# Antibody Fv designs against a bacterial DUF3363 domain-containing protein

Target, a DUF3363 domain-containing protein from bacteria: MALRPCNRELAQAAKDIAADTGLAHRPVADGQRVAGIYRRSVMLASGRYTMLDDGMGFSLVPWKPVIEQRLGQQLAATVRGGGVSWEIGRQRGPAVG

Starting Fv, with the heavy and light chains each numbered sequentially: VH: QVQLQQSGADLVRPGASVKLSCTASGFTVANNLMHWVKQRPEQGLEWIGRILLGKGLIKYAPKFQDKATLTADTSSNTAYLQLSSLTSEDTAVYYCGRGLDITSWGQGTTLTVSS VL: DIVMTQSQKLMSTSVGDRVSITCKASQIAGYDVAWYQQKPGQSPKPLIYLARMRSTGVPDRFTGSGSGTDFTLTINNVQSDDLADYFCLQTMGRVSTFGAGTKLELK

Co-folded model of the target and the binder:
């Protein structure tokens, strides 16, 4: 039970995403910075989580309203103490249409 | 630079099997999702399946479940598509691709099944 | 499996026009739709991923839109080089599926 009280629900969501996409799940440790393309979000009983896809795998990171309009962009966040700090204001992931 | 180099054109008899190859450079097949896609002459694209080596995550489209076998070899950095019990319906160009959105494509391998 | 329907098999246009190519999913696909351009004798070329994101090197006159079940590829200011086949792909399901394609040709 490293960081989340609902680790079972989050683990099941990760398993389902891996089966659906074929991407490997990369669990997030406390204090870890993760980055990737914001591919989708999932709503769990414990809260909304963000799928970040780095091309080699994916991480599930707590969602915050600050990223609401950033689907498909390269984002980064640090997970600490059950919370998340999103890096906002950086220029450019991939070009958008 | 990411590149996918596919094996050359092949001419085979009905009933035989063939193994097509797709060699990666600029990334490793062990850590990347690899796809195979079929395109019959003057036809659209058909997704065959995908593989992520090392995690045992292989999926096939239902129509290819008994036709295709996907494998990969880390030492040669190569993905393979094996097609069995070949018929004229298997005559097509076969593409390999990388990534969930298939962001990189091989040049295609033409397979002709003819008596 | 999710079926992707491109209702127009053939679209005729003129250089400078704006065209919209549609793709409809039989089930919710969210944003997990990509678009590809293919010219005769060539591999498909990525245009759009995640329904709306332009792939690297793709001119900004190509735009993607939609979510859920209805997706559109729009080409503004069509050039002769844009005459090709266009395919959508859904990657939401465990089995990915292509649309049947839309051919864009000159009037």
């Amino acid at each position: 039970m490293a960081l989340r009280p609902c680790n079972r629900e989050l683990a099941q969501a990760a398993k389902d995403i891996a089966a659906d996409t074929g991407l490997a799940h990369r669990p997030v440790a406390d204090g870890q910075r993760v980055a990737g393309i914001y591919r989708r979000s999932v709503m769990l009983a414990s809260g909304r989580y963000t799928m970040l896809d780095d091309g080699m795998g994916f991480s599930l990171v707590p969602w915050k309203p600050v990223i609401e309009q950033r689907l498909g962009q390269q984002l980064a966040a640090t997970v600490r103490g059950g919370g998340v700090s999103w890096e906002i204001g950086r220029q450019r992931g991939p070009a958008v249409g | 630079q990411v590149q996918l180099q596919q094996s050359g054109a092949d001419l085979v008899r009905p009933g035989a099997s063939v193994k097509l190859s797709c060699t990666a450079s600029g990334f490793t097949v062990a850590n990347n999702l690899m796809h195979w896609v079929k395109q019959r002459p003057e036809q659209g694209l058909e997704w065959i399946g995908r593989i992520l080596l090392g995690k045992g995550l292989i999926k096939y489209a239902p129509k290819f479940q008994d036709k295709a076998t996907l494998t990969a070899d880390t030492s040669s950095n190569t993905a393979y598509l094996q097609l069995s019990s070949l018929t004229s319906e298997d005559t097509a160009v076969y593409y390999c691709g990388r990534g969930l959105d298939i962001t990189s494509w091989g040049q295609g391998t033409t397979l002709t099944v003819s008596s | 499996d999710i079926v992707m329907t491109q209702s127009q098999k053939l679209m005729s246009t003129s250089v400078g026009d704006r065209v919209s190519i549609t793709c409809k999913a039989s089930q919710i696909a969210g944003y997990d739709v990509a678009w590809y351009q293919q010219k005769p004798g060539q591999s498909p070329k990525p245009l759009i991923y995640l329904a709306r994101m332009r792939s690297t090197g793709v001119p900004d006159r190509f735009t993607g839109s939609g979510s859920g079940t209805d997706f559109t590829l729009t080409i503004n200011n069509v050039q002769s080089d844009d005459l090709a086949d266009y395919f959508c792909l859904q990657t939401m399901g465990r089995v990915s599926t292509f649309g049947a394609g839309t051919k864009l040709e000159l009037k």

All structures here are predicted, and every statement about binding is computed from those models rather than measured.

## 1. Heavy N32Y

With heavy N32Y in CDR-H1, the design is expected to be a much stronger binder than the starting Fv. The asparagine only grazes target G55, whereas the tyrosine lies against both G55 and M56. A broad ring suits the exposed backbone of a glycine and the nonpolar side chain of a methionine, which probably explains the gain, even though heavy L57 loses touch with target G22. This design becomes the parent sequence.

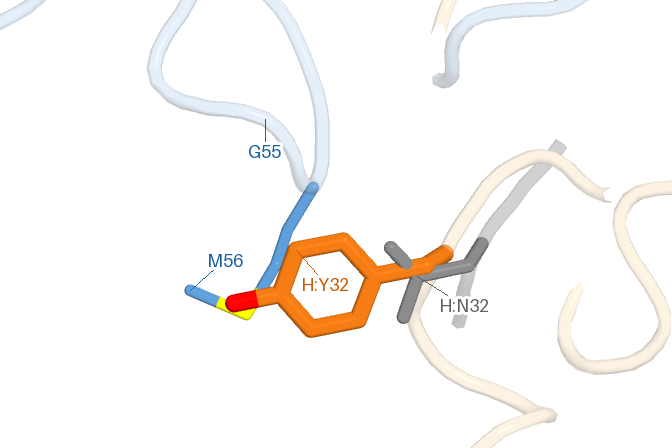
Heavy N32Y beside target G55 and M56, with the old side chain in gray, the new one in orange and target residues in blue. Throughout, dashed lines are the polar contacts of just the one model drawn; the text counts only contacts that most of the models share.

## 2. Heavy N31I, L100T and S104T; light T56V

Combining heavy N31I, L100T and S104T with light T56V is expected to give a much weaker binder. In the parent sequence, heavy N31 rests on target M56, heavy L100 covers target T21 and R39, and heavy S104 hydrogen-bonds to the backbone of target G97. Light T56 only brushes target V96. The shorter threonine at heavy 100 may leave a gap, but the design cannot be placed reliably on the target, so no single cause emerges. The parent sequence stays.

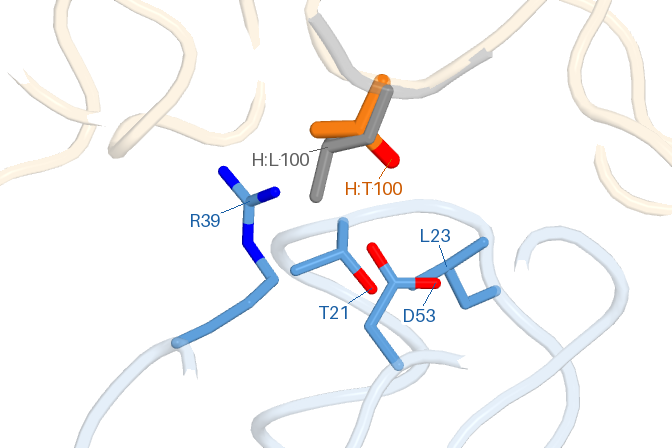
Heavy L100T near target T21, L23, R39 and D53, with the variant laid onto the earlier design's pose.

## 3. Heavy R50T and S104G; light Y49R and R52I

A much weaker binder is expected from heavy R50T and S104G together with light Y49R and R52I. The prediction yields no dependable complex. The substitutions remove the side chains of heavy R50, which hydrogen-bonds to the target T21 backbone, and heavy S104, which bonds to that of target G97. Light Y49, in the framework, had only skimmed target I37 and G72, and light R52 had no lasting contact. Losing the hydrogen bonds is one possible cause, and none of these substitutions is kept.

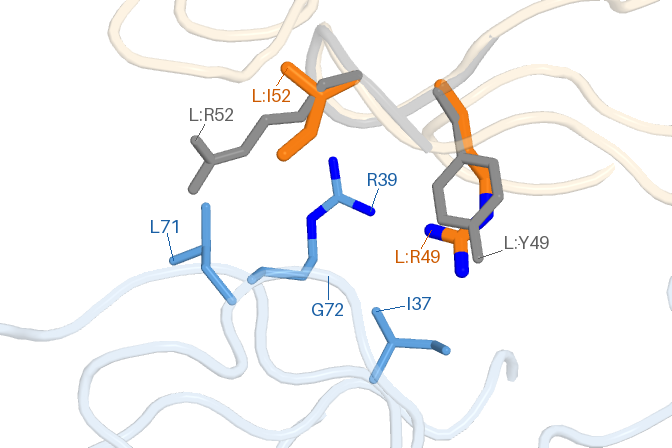
Light Y49R and R52I near target I37, R39, L71 and G72, superposed on the earlier design's pose.

## 4. Light Y31L and D32W

The CDR-L1 pair, light Y31L and D32W, is expected to make a much weaker binder. In the parent sequence, light Y31 leans on target L71, and light D32 forms salt bridges with target R39 and R40. Tryptophan puts a bulky neutral ring where an acid had balanced these arginines. That is a plausible cause, although the tyrosine is lost too and the new pose is too uncertain to inspect. Both substitutions are dropped.

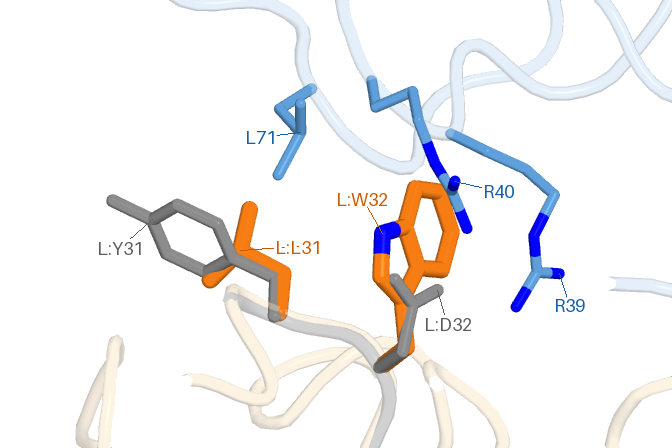
Light D32W and Y31L near target R39, R40 and L71, with the variant placed in the earlier design's pose.

## 5. Heavy D101E

Heavy D101E, in CDR-H3, is expected to produce a weaker binder. Aspartate and glutamate both form a salt bridge with target R39, so the contacts do not explain the loss. The longer, more flexible side chain may fit the same space less comfortably. The parent sequence keeps its aspartate.

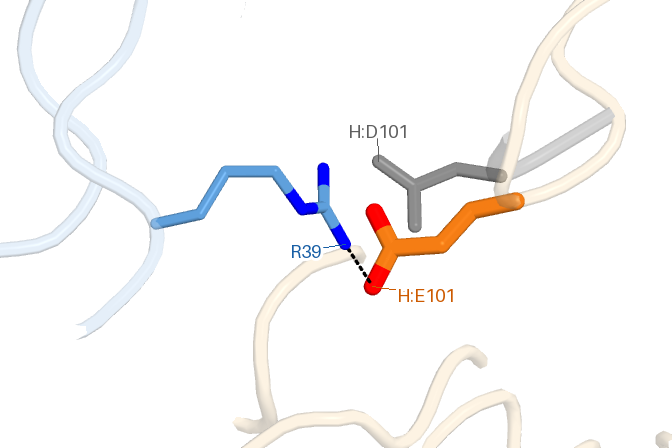
Heavy D101E beside target R39.

## 6. Heavy L52W

The design carrying heavy L52W in CDR-H2 is expected to be a much weaker binder. Leucine touches target L23 and A24, and tryptophan keeps these contacts while extending to target M56 and G57. Light R52 also gains a hydrogen bond to the target L71 backbone. Nothing in these added contacts accounts for the decline, though the large ring may crowd the space between the target loops. The substitution is discarded.

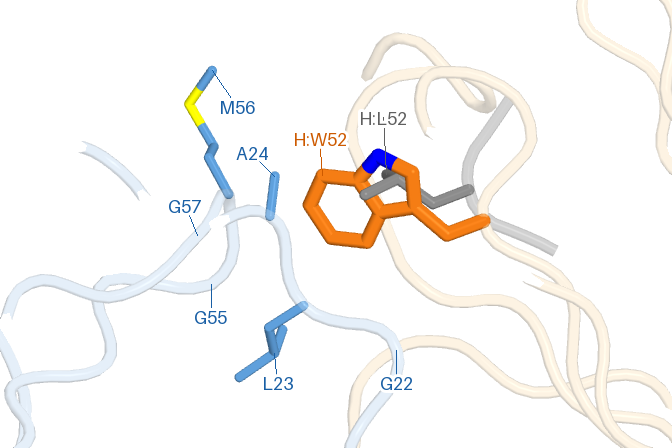
Heavy L52W among target G22, L23, A24, G55, M56 and G57.

## 7. Heavy D101L; light Y31L

Heavy D101L with light Y31L is expected to be a much weaker binder, and no trustworthy pose emerges. Leucine at heavy 101 cannot form the salt bridge to target R39, while leucine at light 31 replaces the ring that met target L71. Like design 4, this one removes both an acidic partner of target R39 and the tyrosine, so their effects remain entangled. The parent sequence is unchanged.

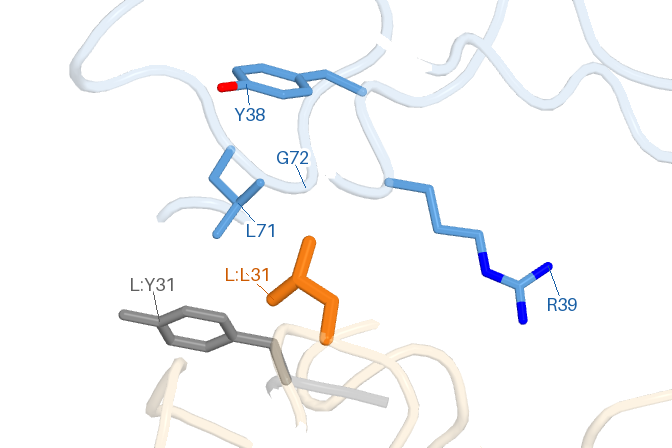
Light Y31L near target Y38, R39, L71 and G72, overlaid on the earlier design's pose.

## 8. Heavy L52N and L100K; light D32E and T91V

Together, heavy L52N and L100K and light D32E and T91V are expected to give a stronger binder. Heavy N52 trades the leucine's contacts with target L23 and A24 for a hydrogen bond to the target G22 backbone. Heavy K100 still covers target T21 and R39, and it adds contact with target L23 and a hydrogen bond to the T21 backbone. Light E32 preserves the salt bridges to target R39 and R40 and also lies along R39. Light V91, like the threonine before it, only grazes that arginine.

Elsewhere, heavy L57 meets target A18 and G22, light R52 bonds to the target L71 backbone, and light R94 loses contact with target A19. The end of the target helix around T21 and G22 probably offers free backbone carbonyls, which would suit donors such as lysine and asparagine. No substitution can be credited individually, and all four enter the parent sequence.

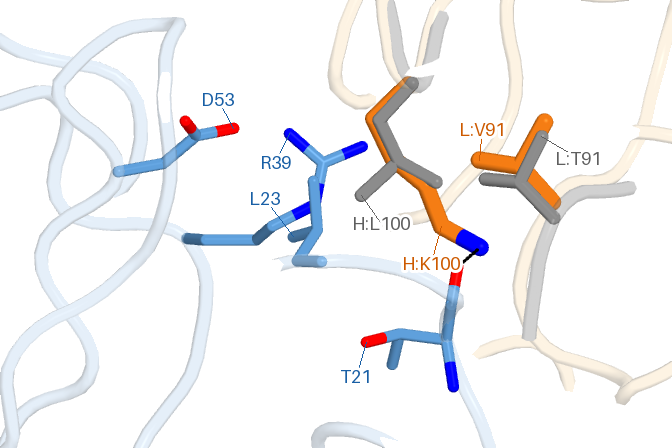
Heavy L100K and light T91V near target T21, L23, R39 and D53.

## 9. Heavy R50T; light R94P

Pairing heavy R50T with light R94P is expected to yield a weaker binder. Both arginines engage target D20, heavy R50 through a hydrogen bond to its backbone and light R94, in CDR-L3, through a salt bridge. The threonine makes no sustained contact, and the proline only brushes D20. Heavy L57 also slips off target A18. Leaving the target's acid without these partners probably contributes to the loss, and both arginines stay.

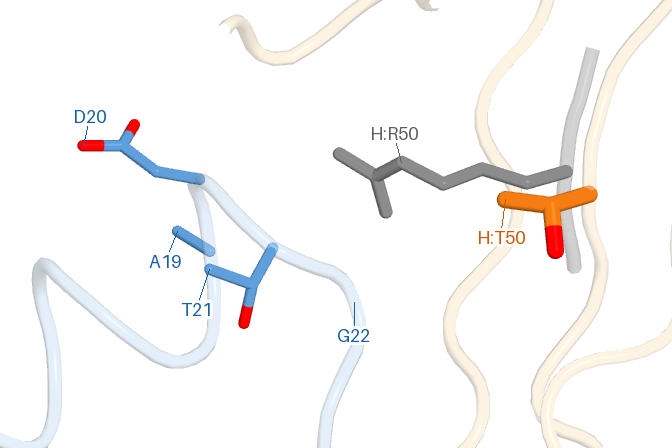
Heavy R50T near target A19, D20, T21 and G22.

## 10. Heavy L33Y and D101G

With heavy L33Y and D101G, the design is expected to be a much weaker binder. Its position on the target is unresolved. Heavy L33 sits against target G22, where a tyrosine may be too large, and glycine at heavy 101 removes the carboxylate that paired with target R39. Either could be responsible, and neither is carried forward.

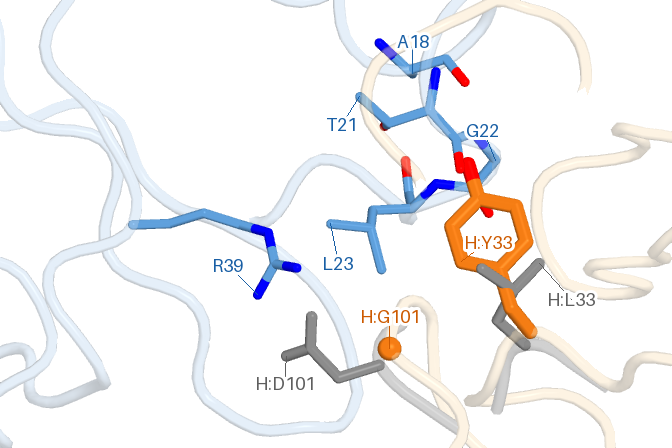
Heavy L33Y and D101G near target A18, T21, G22, L23 and R39, laid onto the earlier design's pose.

## 11. Heavy L57D and D101E

Heavy L57D and D101E are expected to make the Fv a weaker binder. Heavy D57 keeps the leucine's contact with target G22 but loses A18, and heavy E101 still pairs with target R39. Heavy K55 gains contact with target A18, G22 and L23, while heavy K100 leaves L23 and light R52 loses its bond to the target L71 backbone. Since D101E alone was unfavorable in design 5, it may explain this result without any harm from L57D. The parent sequence stands.

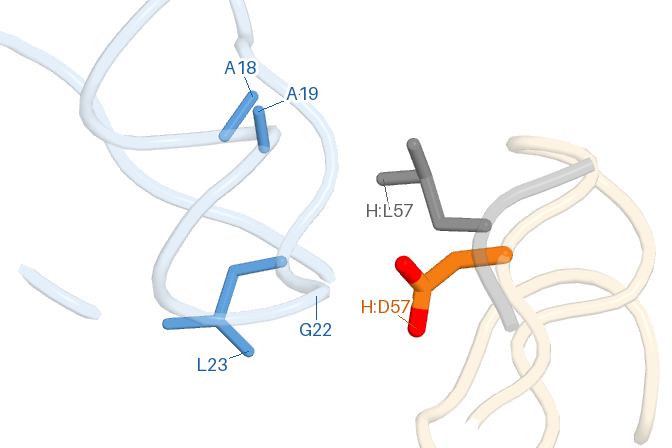
Heavy L57D near target A18, A19, G22 and L23.

## 12. Heavy N31D and L57G

The design with heavy N31D and L57G is expected to be about as strong a binder as the parent sequence. Heavy D31 rests on target M56 just as the asparagine did, while glycine gives up the leucine's contacts with target A18 and G22. Heavy R50 gains a hydrogen bond to the target A19 backbone, and heavy K55 leaves target A24. Either these shifts offset one another or the leucine contributes little. The substitutions are not adopted.

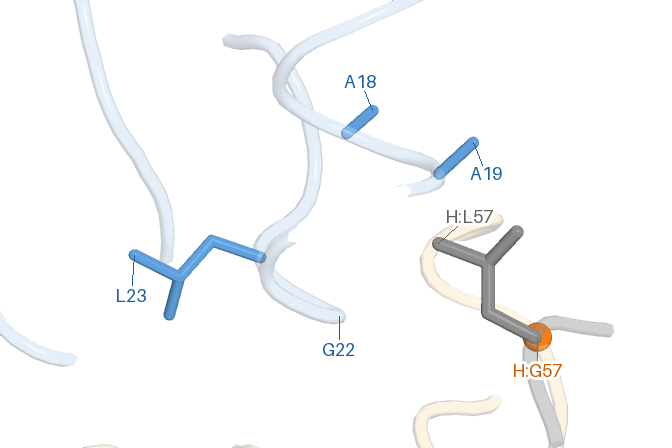
Heavy L57G near target A18, A19, G22 and L23.

## 13. Heavy N31G and Y32H

A weaker binder is expected when heavy N31G and Y32H are combined. Glycine only skims target G55 and M56, where the asparagine had firm contact with M56. Histidine holds on to target M56 but loses the tyrosine's contact with G55. Heavy R50 picks up a bond to the target A19 backbone, evidently not enough to compensate. Thinner coverage of the G55–M56 loop is the likely cause, in keeping with design 1, and the parent sequence is retained.

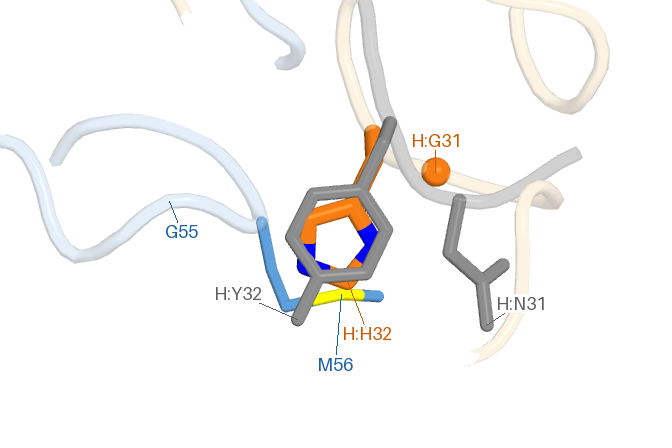
Heavy Y32H and N31G beside target G55 and M56.

## 14. Heavy L33Y and R50K; light Y31F and E32D

Heavy L33Y and R50K, combined with light Y31F and E32D, are expected to give a much weaker binder. The model finds no convincing placement. The heavy substitutions alter the residues that meet target G22 and the D20 backbone, and the light ones alter the partners of target L71, R39 and R40. Aspartate at light 32 was already compatible with a complex in the starting Fv. L33Y is the least conservative substitution and also appears in design 10, which makes it a suspect without isolating it. All four are set aside.

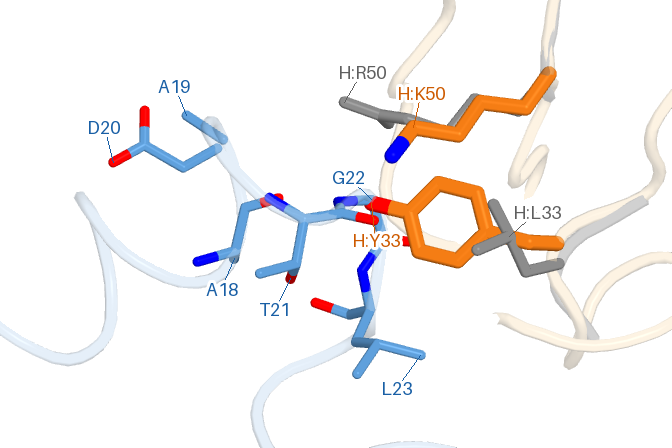
Heavy L33Y and R50K near target A18, A19, D20, T21, G22 and L23, superposed on the earlier design's pose.

## 15. Heavy R50K

On its own, heavy R50K is expected to make a weaker binder. Arginine hydrogen-bonds to the target D20 backbone, whereas lysine bonds to that of target T21. Heavy K100 loses its own bond to T21 and sits close to the like charge of target R39, and heavy L57 leaves target A18. The two lysines may compete for one backbone site, suggesting that arginine's reach and shape matter as well as its charge. Heavy R50 remains.

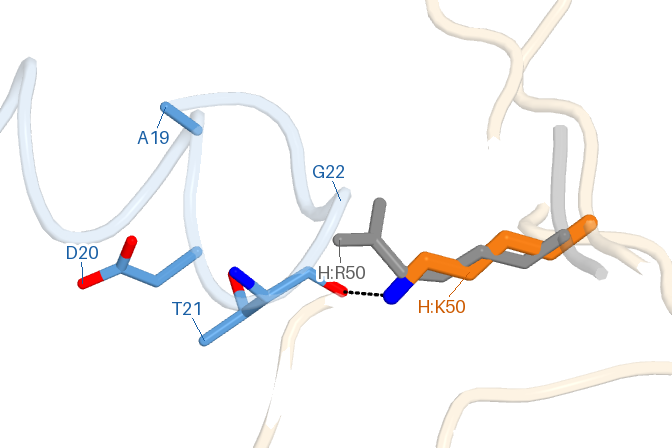
Heavy R50K near target A19, D20, T21 and G22.

## 16. Heavy K55A; light S55H

The design bearing heavy K55A and light S55H is expected to be a stronger binder. In CDR-H2, heavy A55 touches target A24 as the lysine did. In CDR-L2, neither serine nor histidine at light 55 has a persistent target contact. The contacts therefore leave the gain unexplained, although a methyl group may suit the small, nonpolar A24 better than a long charged chain does. Both substitutions join the parent sequence.

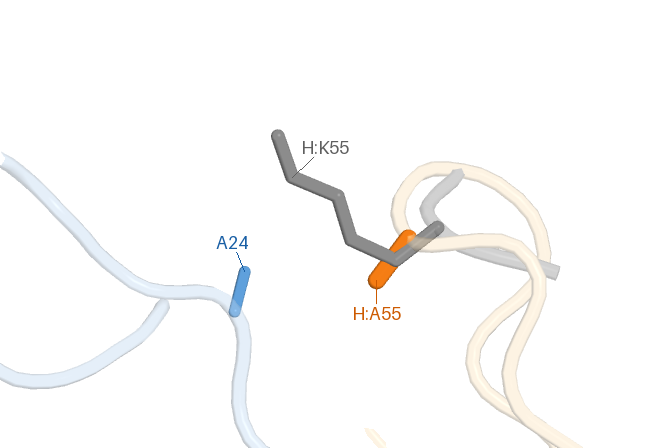
Heavy K55A beside target A24.

## 17. Heavy L57F

Heavy L57F is expected to leave the Fv about as strong a binder as before. Phenylalanine keeps the contacts with target A18 and G22 and adds A19, while heavy R50 loses contact with G22. Taken with the glycine in design 12, this suggests that side-chain size matters little here. The parent sequence keeps its leucine.

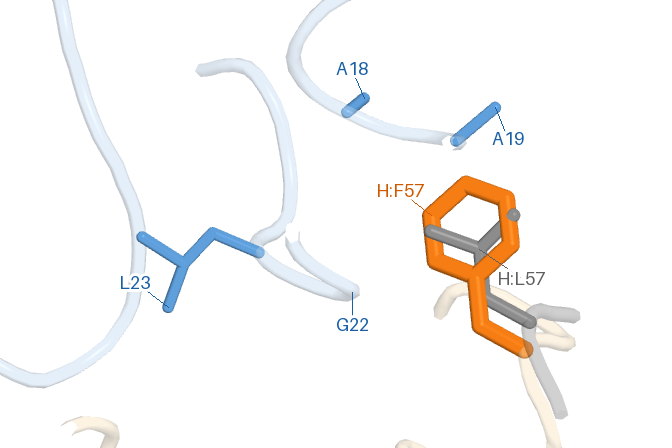
Heavy L57F near target A18, A19, G22 and L23.

## 18. Heavy N31V and K100W

With heavy N31V and K100W, a weaker binder is expected. Valine preserves the contact with target M56. Tryptophan covers target T21, L23 and R39 and extends to R40 and M51, but it lacks the lysine's hydrogen bond to the T21 backbone. Light Y49 gains a bond to the target G72 backbone, while heavy R50 loses contact with target G22 and light E32 no longer lies along target R39. The ring may disturb these neighbors, though a role for N31V cannot be excluded. Neither substitution is kept.

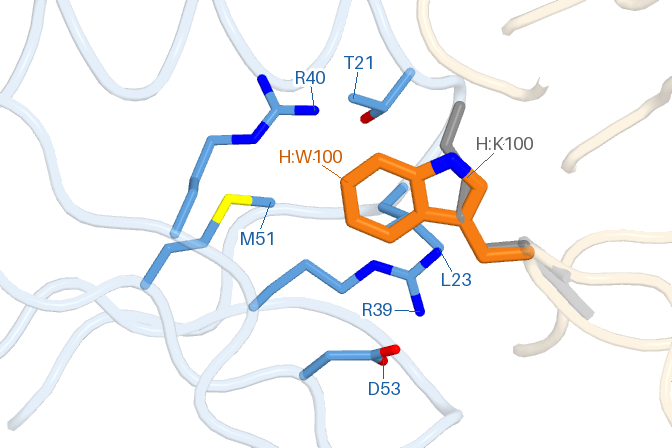
Heavy K100W among target T21, L23, R39, R40, M51 and D53.

## The final design

Design 16 is the best overall, with a confidently predicted interface, and is expected to be a much stronger binder than the starting Fv. It carries heavy N32Y, L52N, K55A and L100K, and light D32E, S55H and T91V.

Final sequence: VH: QVQLQQSGADLVRPGASVKLSCTASGFTVANYLMHWVKQRPEQGLEWIGRINLGAGLIKYAPKFQDKATLTADTSSNTAYLQLSSLTSEDTAVYYCGRGKDITSWGQGTTLTVSS VL: DIVMTQSQKLMSTSVGDRVSITCKASQIAGYEVAWYQQKPGQSPKPLIYLARMRHTGVPDRFTGSGSGTDFTLTINNVQSDDLADYFCLQVMGRVSTFGAGTKLELK

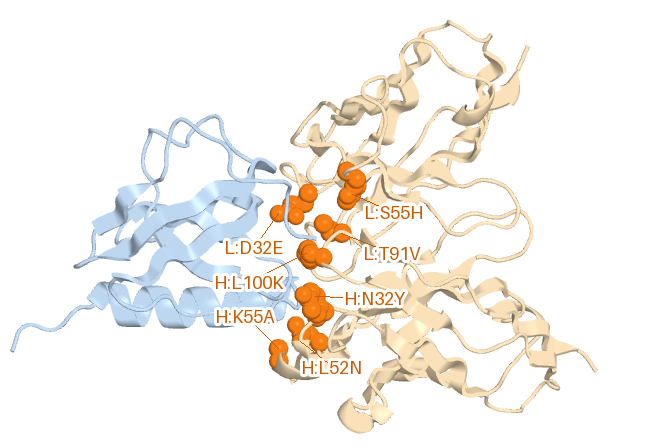
The whole final complex, with the target in pale blue, the binder in pale orange and side chains that differ from the start as orange spheres.

## What this target wants from a binder

The predictions favor acids facing target R39 and R40: aspartate specifically at heavy 101, and glutamate or aspartate at light 32. Around target D20 to G22, they favor hydrogen-bond donors directed at the backbone, with arginine at heavy 50 and, as part of a group of substitutions, asparagine at heavy 52 and lysine at heavy 100. Light R94 supplies the opposite charge to target D20.

The clearest single predicted gain comes from tyrosine at heavy 32, covering target G55 and M56. The favored designs also keep heavy L33 against target G22 and light Y31 against target L71, although neither is tested alone. Alanine is enough at heavy 55, and heavy 57 appears tolerant of different sizes.

The predictions argue against removing the acids, against tryptophan at heavy 52 and, less certainly, against large rings at heavy 33 and 100. Even the charge-preserving substitutions heavy D101E and R50K are expected to weaken binding. On this surface, the models favor well-placed polar groups and a ring over the G55–M56 loop, while added contact alone is no guarantee of improvement.